The target is UPF0235 protein RB8260 from Rhodopirellula.

Target sequence: MMSEPGAGLDRQCDGLTWRFRVRVTPKAKKASVGGLHDGALKVSVHTVPEDGKANKAVIASLAKWLRVSKGRVAIVAGETSRLKTIVVEFKSQDEMNTADAKLKKELS

Starting minibinder sequence: SSYKLRALRIEFRMLMRQVNRAIRRAKSAARRRRARKLKRALRQLRRQARKNPKNIDFKKVRRLLRKIRRKVRRVQQ

Here is the predicted structure of the unmutated complex.
């Protein structure tokens, strides 16, 4: 089962790697990660959308939220779109399980 | 940019693991041969990207990665 109905986030899991979509709101009053829109994780960032600044902020916000290093988070599609495809590569099963528990707790 | 190169590294690793699984789990010699051909194509793409890391055509490489990924999924079906 690559997607779990209880979490609501559409994600593909392969070993220690997640692939999922985020919907980004730039220039937000509050930076945040949470909530769902059409199966995509909502991410709000303070930064403007231009010059890759929003992309760097999205990566940093997701890394902090999932408690993984920034080097493990990548945007693989939608660099110039508010709808982006994210890949996260966890270093261990324990790290992935912790992130999974957070995702289920906060997106239920 | 550094995040694009990081993304390619993750995608190459992920797809390499997937194609290795397709080889191991192939239900026929024909499927295994197709999976091995895809592994060679993936290795060749990775080698070409590594030759000139400062001048990577990210859009082209990602397009080719997506094509290989689709073919690997078909072999696994």
């Amino acid at each position: 089962m690559m997607s779990e109905p209880g979490a609501g986030l559409d994600r593909q899991c392969d070993g220690l790697t997640w692939r999922f979509r985020v919907r980004v709101t730039p220039k937000a009053k509050k930076a945040s990660v949470g909530g769902l829109h059409d199966g995509a994780l909502k991410v709000s960032v303070h930064t403007v959308p231009e010059d890759g600044k929003a992309n760097k902020a999205v990566i940093a916000s997701l890394a902090k939220w999932l408690r993984v290093s920034k080097g493990r988070v990548a945007i693989v599609a939608g660099e110039t779109s508010r709808l982006k495809t994210i890949v996260v590569e966890f270093k261990s099963q324990d790290e992935m399980n912790t992130a999974d528990a957070k995702l289920k707790k906060e997106l239920s | 940019s550094s995040y694009k190169l990081r993304a390619l590294r993750i995608e190459f690793r992920m797809l390499m693991r997937q194609v290795n699984r397709a080889i191991r789990r192939a239900k026929s010699a024909a499927r295994r041969r197709r999976a091995r051909k895809l592994k060679r194509a993936l290795r060749q793409l990775r080698r070409q990207a590594r030759k000139n890391p400062k001048n990577i055509d990210f859009k082209k490489v990602r397009r080719l990665l997506r094509k290989i990924r689709r073919k690997v999924r078909r072999v696994q079906q």

All structures here are computed, and every effect on binding comes from a calculated interface score rather than an experiment.

The first mutant carries Arg73Gln in helix 3 of the binder, and predicted binding is essentially unchanged. The replacement removes a positive charge, but neither protein can be placed reliably on the target, so there are no contacts to compare. The starting sequence remains the best design so far.

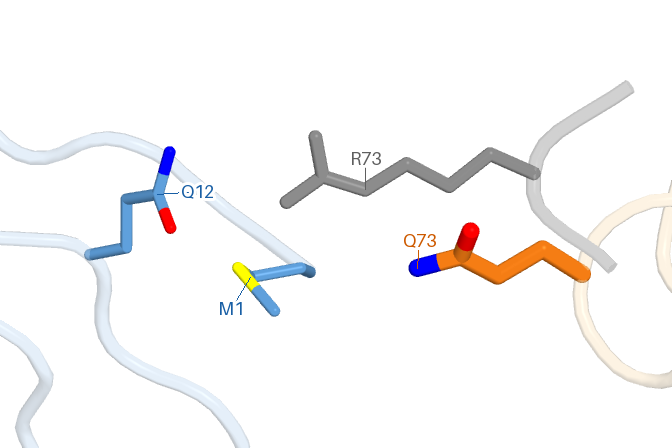
Arg73Gln, with the old side chain in gray, the new one in orange, and target residues Met1 and Gln12 in blue. Each close-up shows one of several predicted models, with close polar atoms joined by dashes; the discussion ignores those that don't recur across predictions.

Ile10Val and Arg13Gln are made together in helix 1, and the mutant ranks lower. One shortens a hydrophobic side chain and the other removes a charge. With the binding geometry still uncertain, contacts cannot explain the decline, and neither replacement is kept.

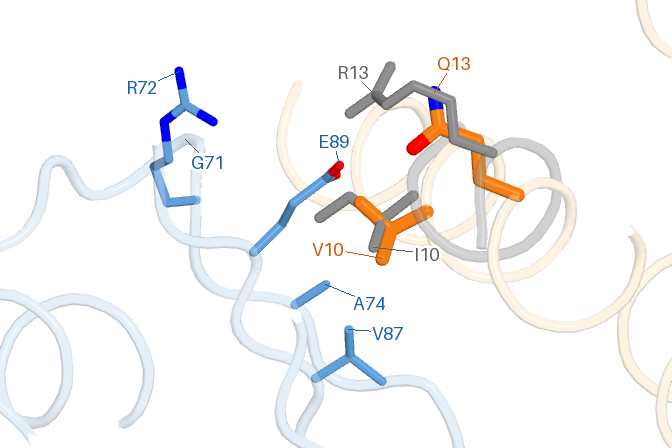
Ile10Val and Arg13Gln, with target residues Arg72, Ala74, Val87 and Glu89.

With Met14Val, also in helix 1, predicted binding is improved. The binder now takes up a well-defined position, in which Val14 rests against target Thr17. A compact, branched side chain may fit this strand surface better than a long, flexible methionine. Val14 is carried forward.

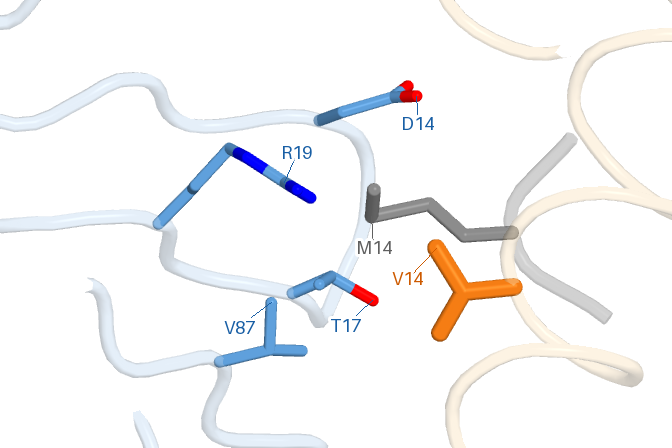
Met14Val, with target residues Asp14, Thr17, Arg19 and Val87.

The next mutant combines Ile10Leu and Arg17Asn in helix 1, and it is superior by the score. Ile10 touches target Arg72 and Ala74, whereas leucine also reaches Val73 and Glu89. At binder position 17, a salt bridge to target Glu89 becomes a hydrogen bond. Nearby, binder Val14 gains contact with target Val87 and Glu89, while binder Arg13 comes close to the like charge of target Arg72. Broader packing plausibly accounts for the gain, although the two effects are not separated. Both replacements are adopted.

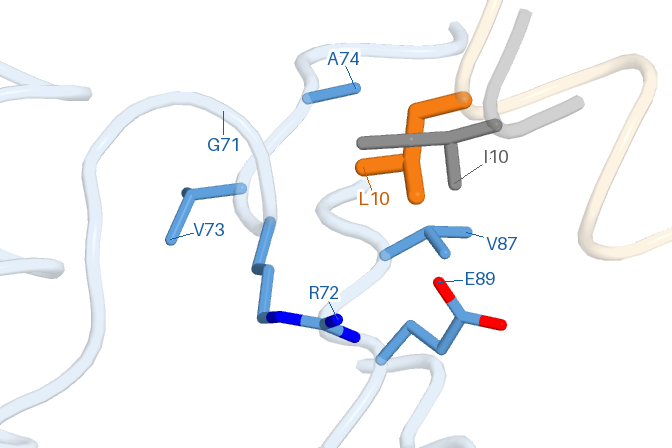
Ile10Leu, with target residues Arg72, Val73, Ala74 and Glu89.

Arg62Ala, in helix 3, reduces predicted binding. The arginine forms a salt bridge with Glu79 in a target loop, while alanine makes no lasting contact with the target. Loss of the charge pair is the likely cause, and Arg62 stays.

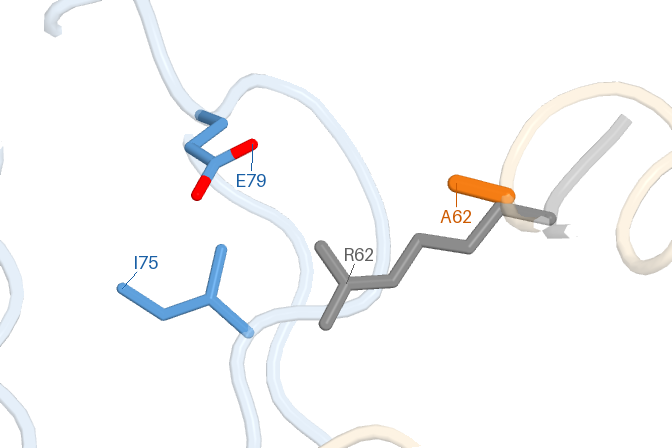
Arg62Ala, with target residues Ile75 and Glu79.

When Lys4Arg, Arg13Tyr and Arg21Leu are introduced into helix 1, the modelled interface deteriorates sharply. Lys4 has no persistent partner, but Arg13 forms a salt bridge with target Glu89, and Arg21 engages both the side chain and backbone of target Asp14. Neither tyrosine nor leucine can supply a positive charge, which may be why the mutant has no reliable placement. The damage cannot be assigned to one replacement, and all three are dropped.

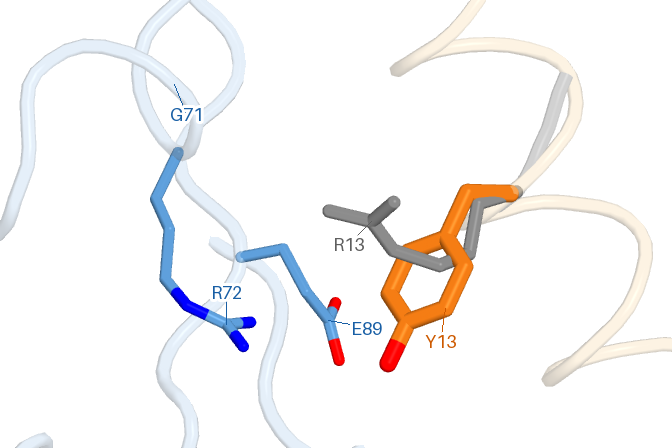
Arg13Tyr, with target residues Gly71, Arg72 and Glu89.

Another helix 1 mutant, with Leu10Met, Glu11Asp and Arg21Thr, ranks far lower. In the best design so far, Leu10 lies against target Arg72, Val73, Ala74 and Glu89, Glu11 against target Val76, and Arg21 against target Asp14 and Gly15. Reshaping the first side chain and shortening the others could disturb contacts all along the helix, but the new complex is too uncertain to show which matters most. The mutant is discarded.

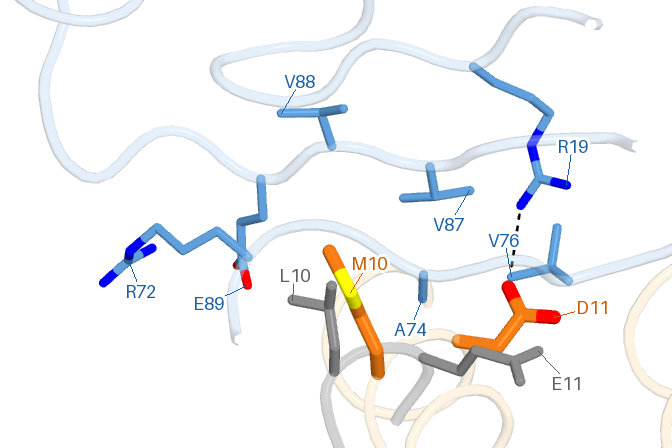
Leu10Met and Glu11Asp, with target residues Arg19, Ala74, Val76 and Glu89.

Arg6His and Gln18Asn in helix 1 are next combined with Arg73Gln in helix 3, and the modelled interface improves. Arg6 only grazes target Gly71, whereas histidine sits against Gly71 and Ala74 and hydrogen-bonds to the backbone of Val73. Asn18 turns a marginal contact with target Asp14 into a hydrogen bond. Gln73 exchanges packing against target Met1 for faint contacts with Gln12 and Asp14.

Elsewhere, binder Tyr3 meets target Glu79 and binder Glu11 gains a salt bridge to target Arg19, although binder Val14 loses touch with target Val87. The new hydrogen bonds are a reasonable explanation, since Arg73Gln alone made little difference earlier, but neither helix 1 replacement is tested separately. All three enter the best design so far.

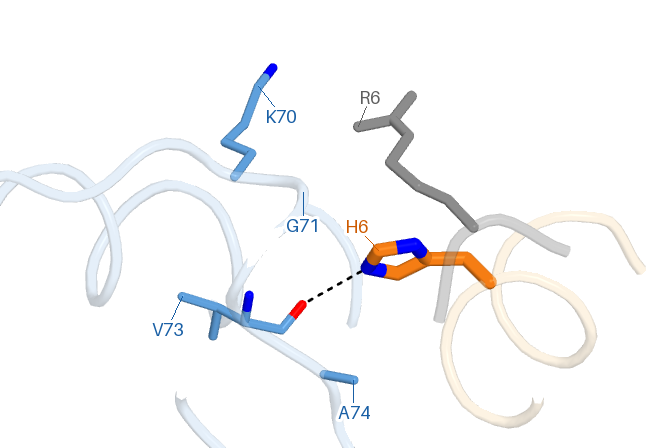
Arg6His, with target residues Lys70, Gly71, Val73 and Ala74.

Tyr3Gln, near the start of helix 1, gives a mutant that ranks higher. The tyrosine leans on target Glu79, while glutamine instead hydrogen-bonds to the backbone of target Gly52. A flexible amide appears to suit this exposed loop backbone, offering more than the ring gained from its acidic neighbor. Gln3 is retained.

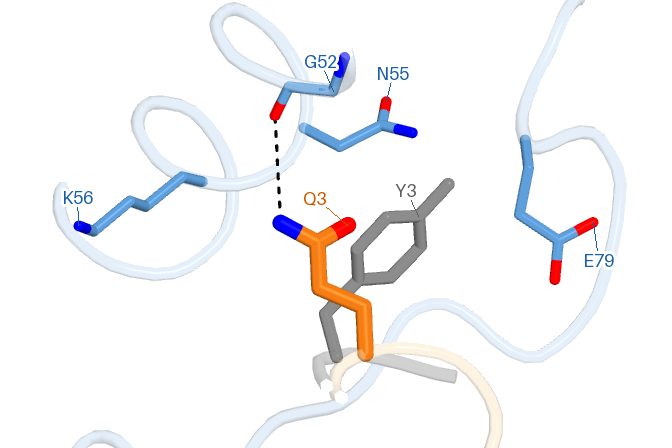
Tyr3Gln, with target residues Gly52, Asn55, Lys56 and Glu79.

The helix 3 mutant Arg62Glu is inferior by the score. It puts a negative charge beside target Glu79, where there had been a salt bridge. Binder Lys4 now pairs with that glutamate, but apparently does not make up the loss. Together with the alanine result, this argues for a positive charge at position 62, and the arginine is kept.

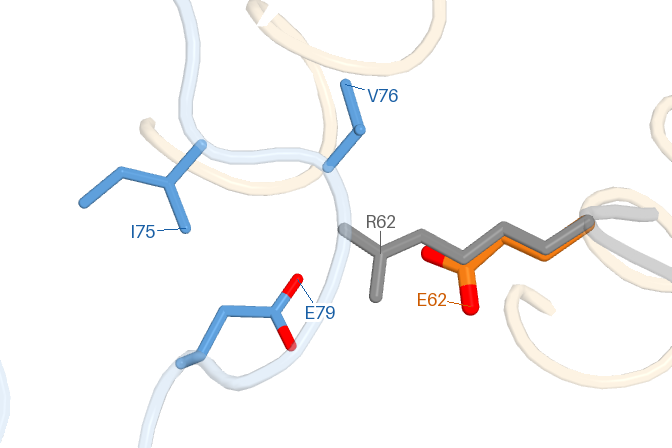
Arg62Glu, with target residues Ile75, Val76 and Glu79.

Asn17Arg restores the original residue at this helix 1 position, and predicted binding is improved. The hydrogen bond to target Glu89 becomes a salt bridge again, and the longer side chain also touches target Leu16 and hydrogen-bonds to the backbone of Phe90. These gains seem to outweigh its proximity to the positive target Arg72. Around target Asp14, binder Arg21 loses its salt bridge and binder Asn18 shifts its hydrogen bond to the backbone.

Arg17 is carried forward. In hindsight, Ile10Leu probably drove the earlier paired gain, though the surrounding sequence has since changed. A replacement accepted as part of a group need not be helpful itself.

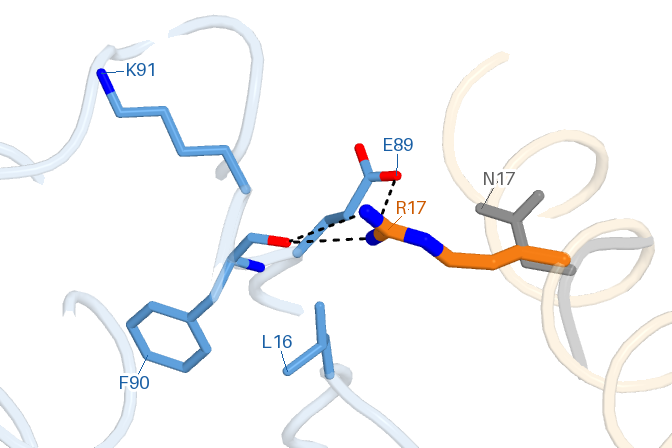
Asn17Arg, with target residues Leu16, Glu89, Phe90 and Lys91.

With His6Phe, Ala7Leu and Arg13Met in helix 1, predicted binding is greatly reduced, and the binder no longer has a trustworthy position. Phenylalanine cannot reproduce the histidine's hydrogen bond to target Val73, and methionine cannot form a salt bridge with target Glu89. Leucine also adds bulk where Ala7 just brushes target Ala74, Ile75 and Val76. Any of these could contribute, and none is kept.

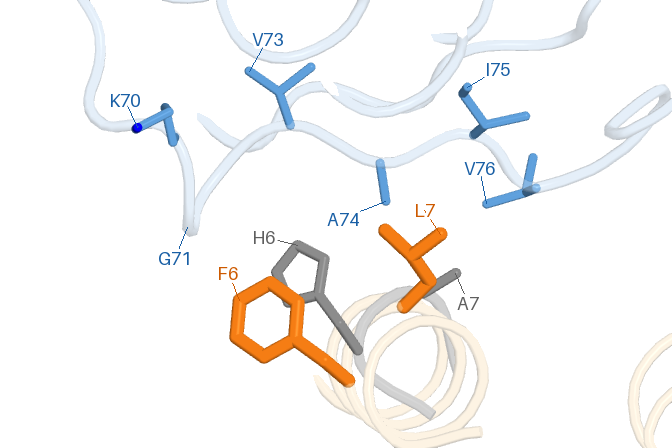
His6Phe and Ala7Leu, superimposed on the earlier design's pose, with target residues Gly71, Val73, Ala74 and Val76.

Arg13Leu is then made alone in helix 1, and the mutant ranks far lower. The arginine both lies against target Glu89 and pairs with its charge, whereas with leucine no dependable complex emerges. This isolates position 13 and suggests that a hydrophobic side chain cannot stand in for the salt bridge. The result agrees with the decline of every earlier mutant lacking Arg13, which stays in place.

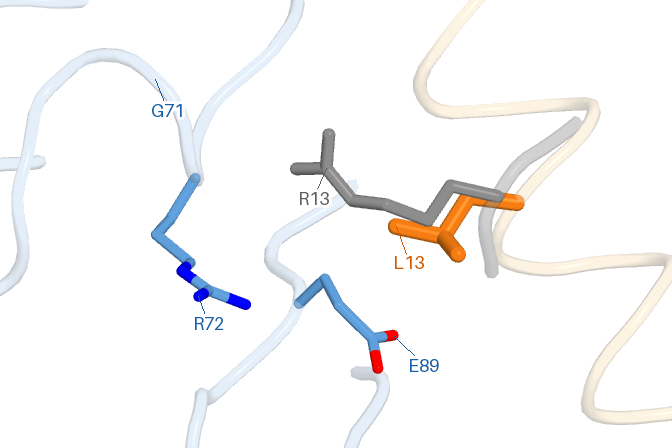
Arg13Leu, with target residues Gly71, Arg72 and Glu89.

A mutant joining Glu11Trp in helix 1 to Arg62Asn and Gln73Asn in helix 3 is markedly inferior by the score. Before the change, Glu11 pairs with target Arg19, Arg62 pairs with target Glu79, and Gln73 has settled against target Met1. Afterward, the binder's position is unresolved. Removing two salt bridges while inserting a large ring is a plausible cause, and the set is rejected.

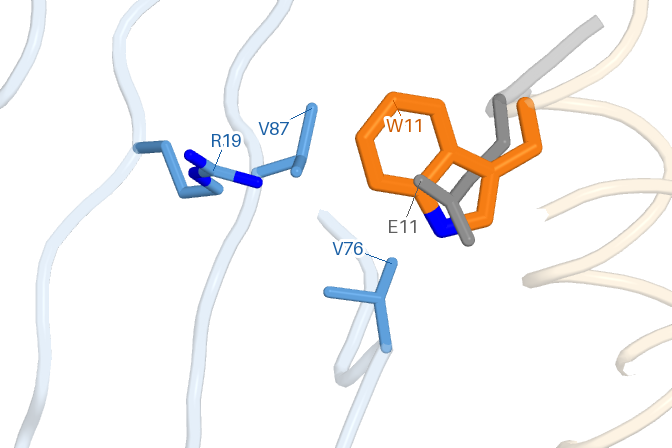
Glu11Trp, with target residues Arg19, Val76 and Val87.

On making Ala7Tyr in helix 1, the modelled interface deteriorates severely. Alanine only skims the target strand at Ala74, Ile75 and Val76, yet the tyrosine mutant cannot be placed with confidence. The helix probably passes too close to the strand to admit a ring, so a light contact need not mean spare room. Ala7 is retained.

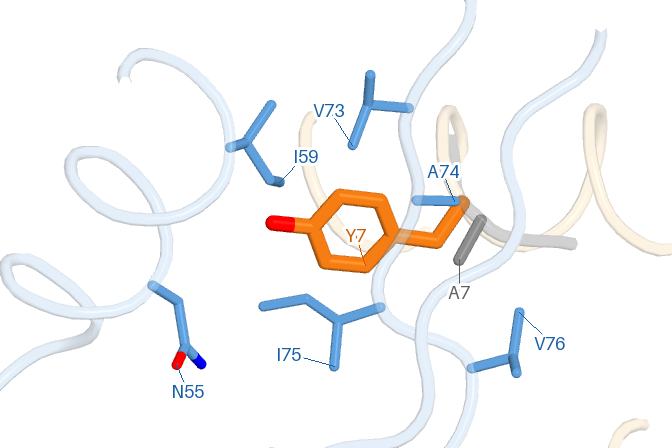
Ala7Tyr, with target residues Asn55, Ala74, Ile75 and Val76.

Glu11Gln in helix 1, together with Arg69Leu and Gln76Leu in helix 3, strongly reduces predicted binding. Gln11 still touches target Val76 but lacks the salt bridge to Arg19. Leu69 makes only glancing contact with target Asp14 and Arg19, where the arginine had lain against the latter. Leu76 gives up a hydrogen bond to target Asp14, and binder Asn18 loses its bond to that residue's backbone. The combined loss of polar contacts probably explains the result, and the mutant is set aside.

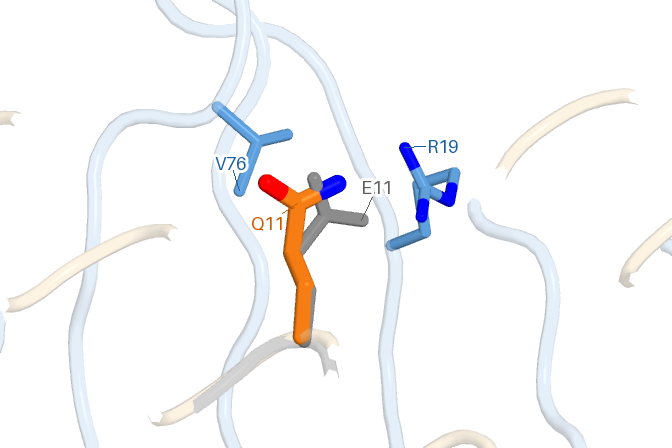
Glu11Gln, with target residues Arg19 and Val76.

Arg69Gln, in helix 3, ranks lower than the best design so far. Arg69 lies against target Arg19 despite their like charges, and glutamine substitutes a hydrogen bond to the same residue. That exchange looks favorable, so the contacts do not readily explain the outcome. Arg69 is kept.

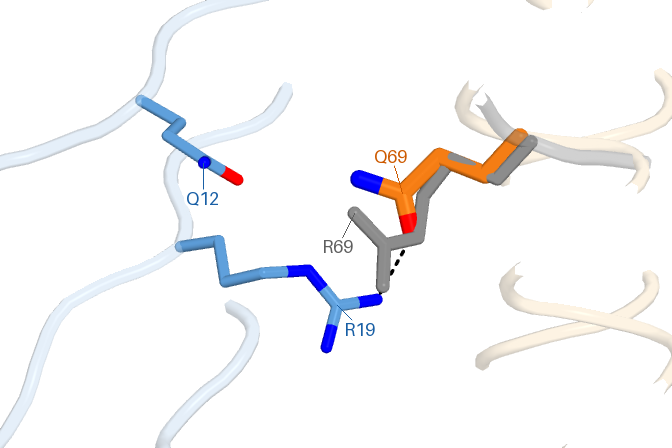
Arg69Gln, with target residues Gln12 and Arg19.

The best design overall is the one obtained with Asn17Arg. It ranks far above the start, has a confidently predicted interface, and differs from the starting sequence by Tyr3Gln, Arg6His, Ile10Leu, Met14Val, Gln18Asn and Arg73Gln.

Final sequence: SSQKLHALRLEFRVLMRNVNRAIRRAKSAARRRRARKLKRALRQLRRQARKNPKNIDFKKVRRLLRKIRRKVQRVQQ

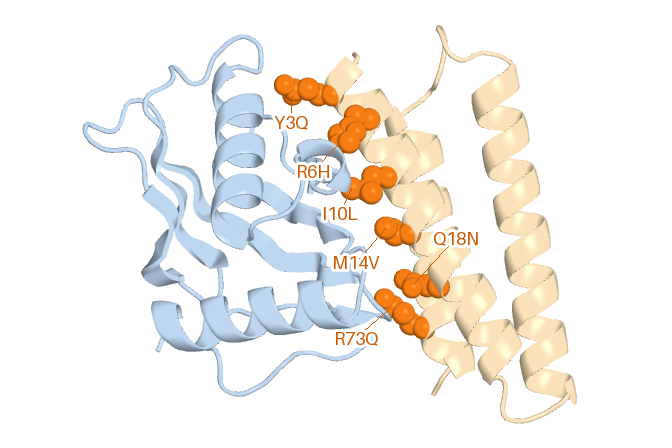
The final complex, with the target in pale blue, the binder in pale orange, and side chains that differ from the start as orange spheres.

The predictions favor a binder that lays helix 1 along the target's strands, with a small residue at position 7 and aliphatic side chains at 10 and 14. Leu10 covers the target patch around Val73, Ala74 and Val87, while Val14 meets target Thr17. On either side, the preferred residues are polar ones that can hydrogen-bond to the target backbone: Gln3 to Gly52 and, on the evidence of a combined mutant, His6 to Val73 and Asn18 to Asp14.

Around this center, the models favor complementary charges: binder Arg13 and Arg17 for target Glu89, binder Arg62 for target Glu79, and binder Glu11 for target Arg19, although Glu11 is varied only alongside other residues. Helix 3 also contributes Arg69 against target Arg19 and a hydrogen bond from Gln76 to target Asp14. The predictions argue against bulk at position 7, removal of the positive charge at 13 or 62, and exchanging groups of polar contacts for hydrophobic side chains. They also caution against assuming that an apparent charge conflict, such as that at position 69, is worth removing.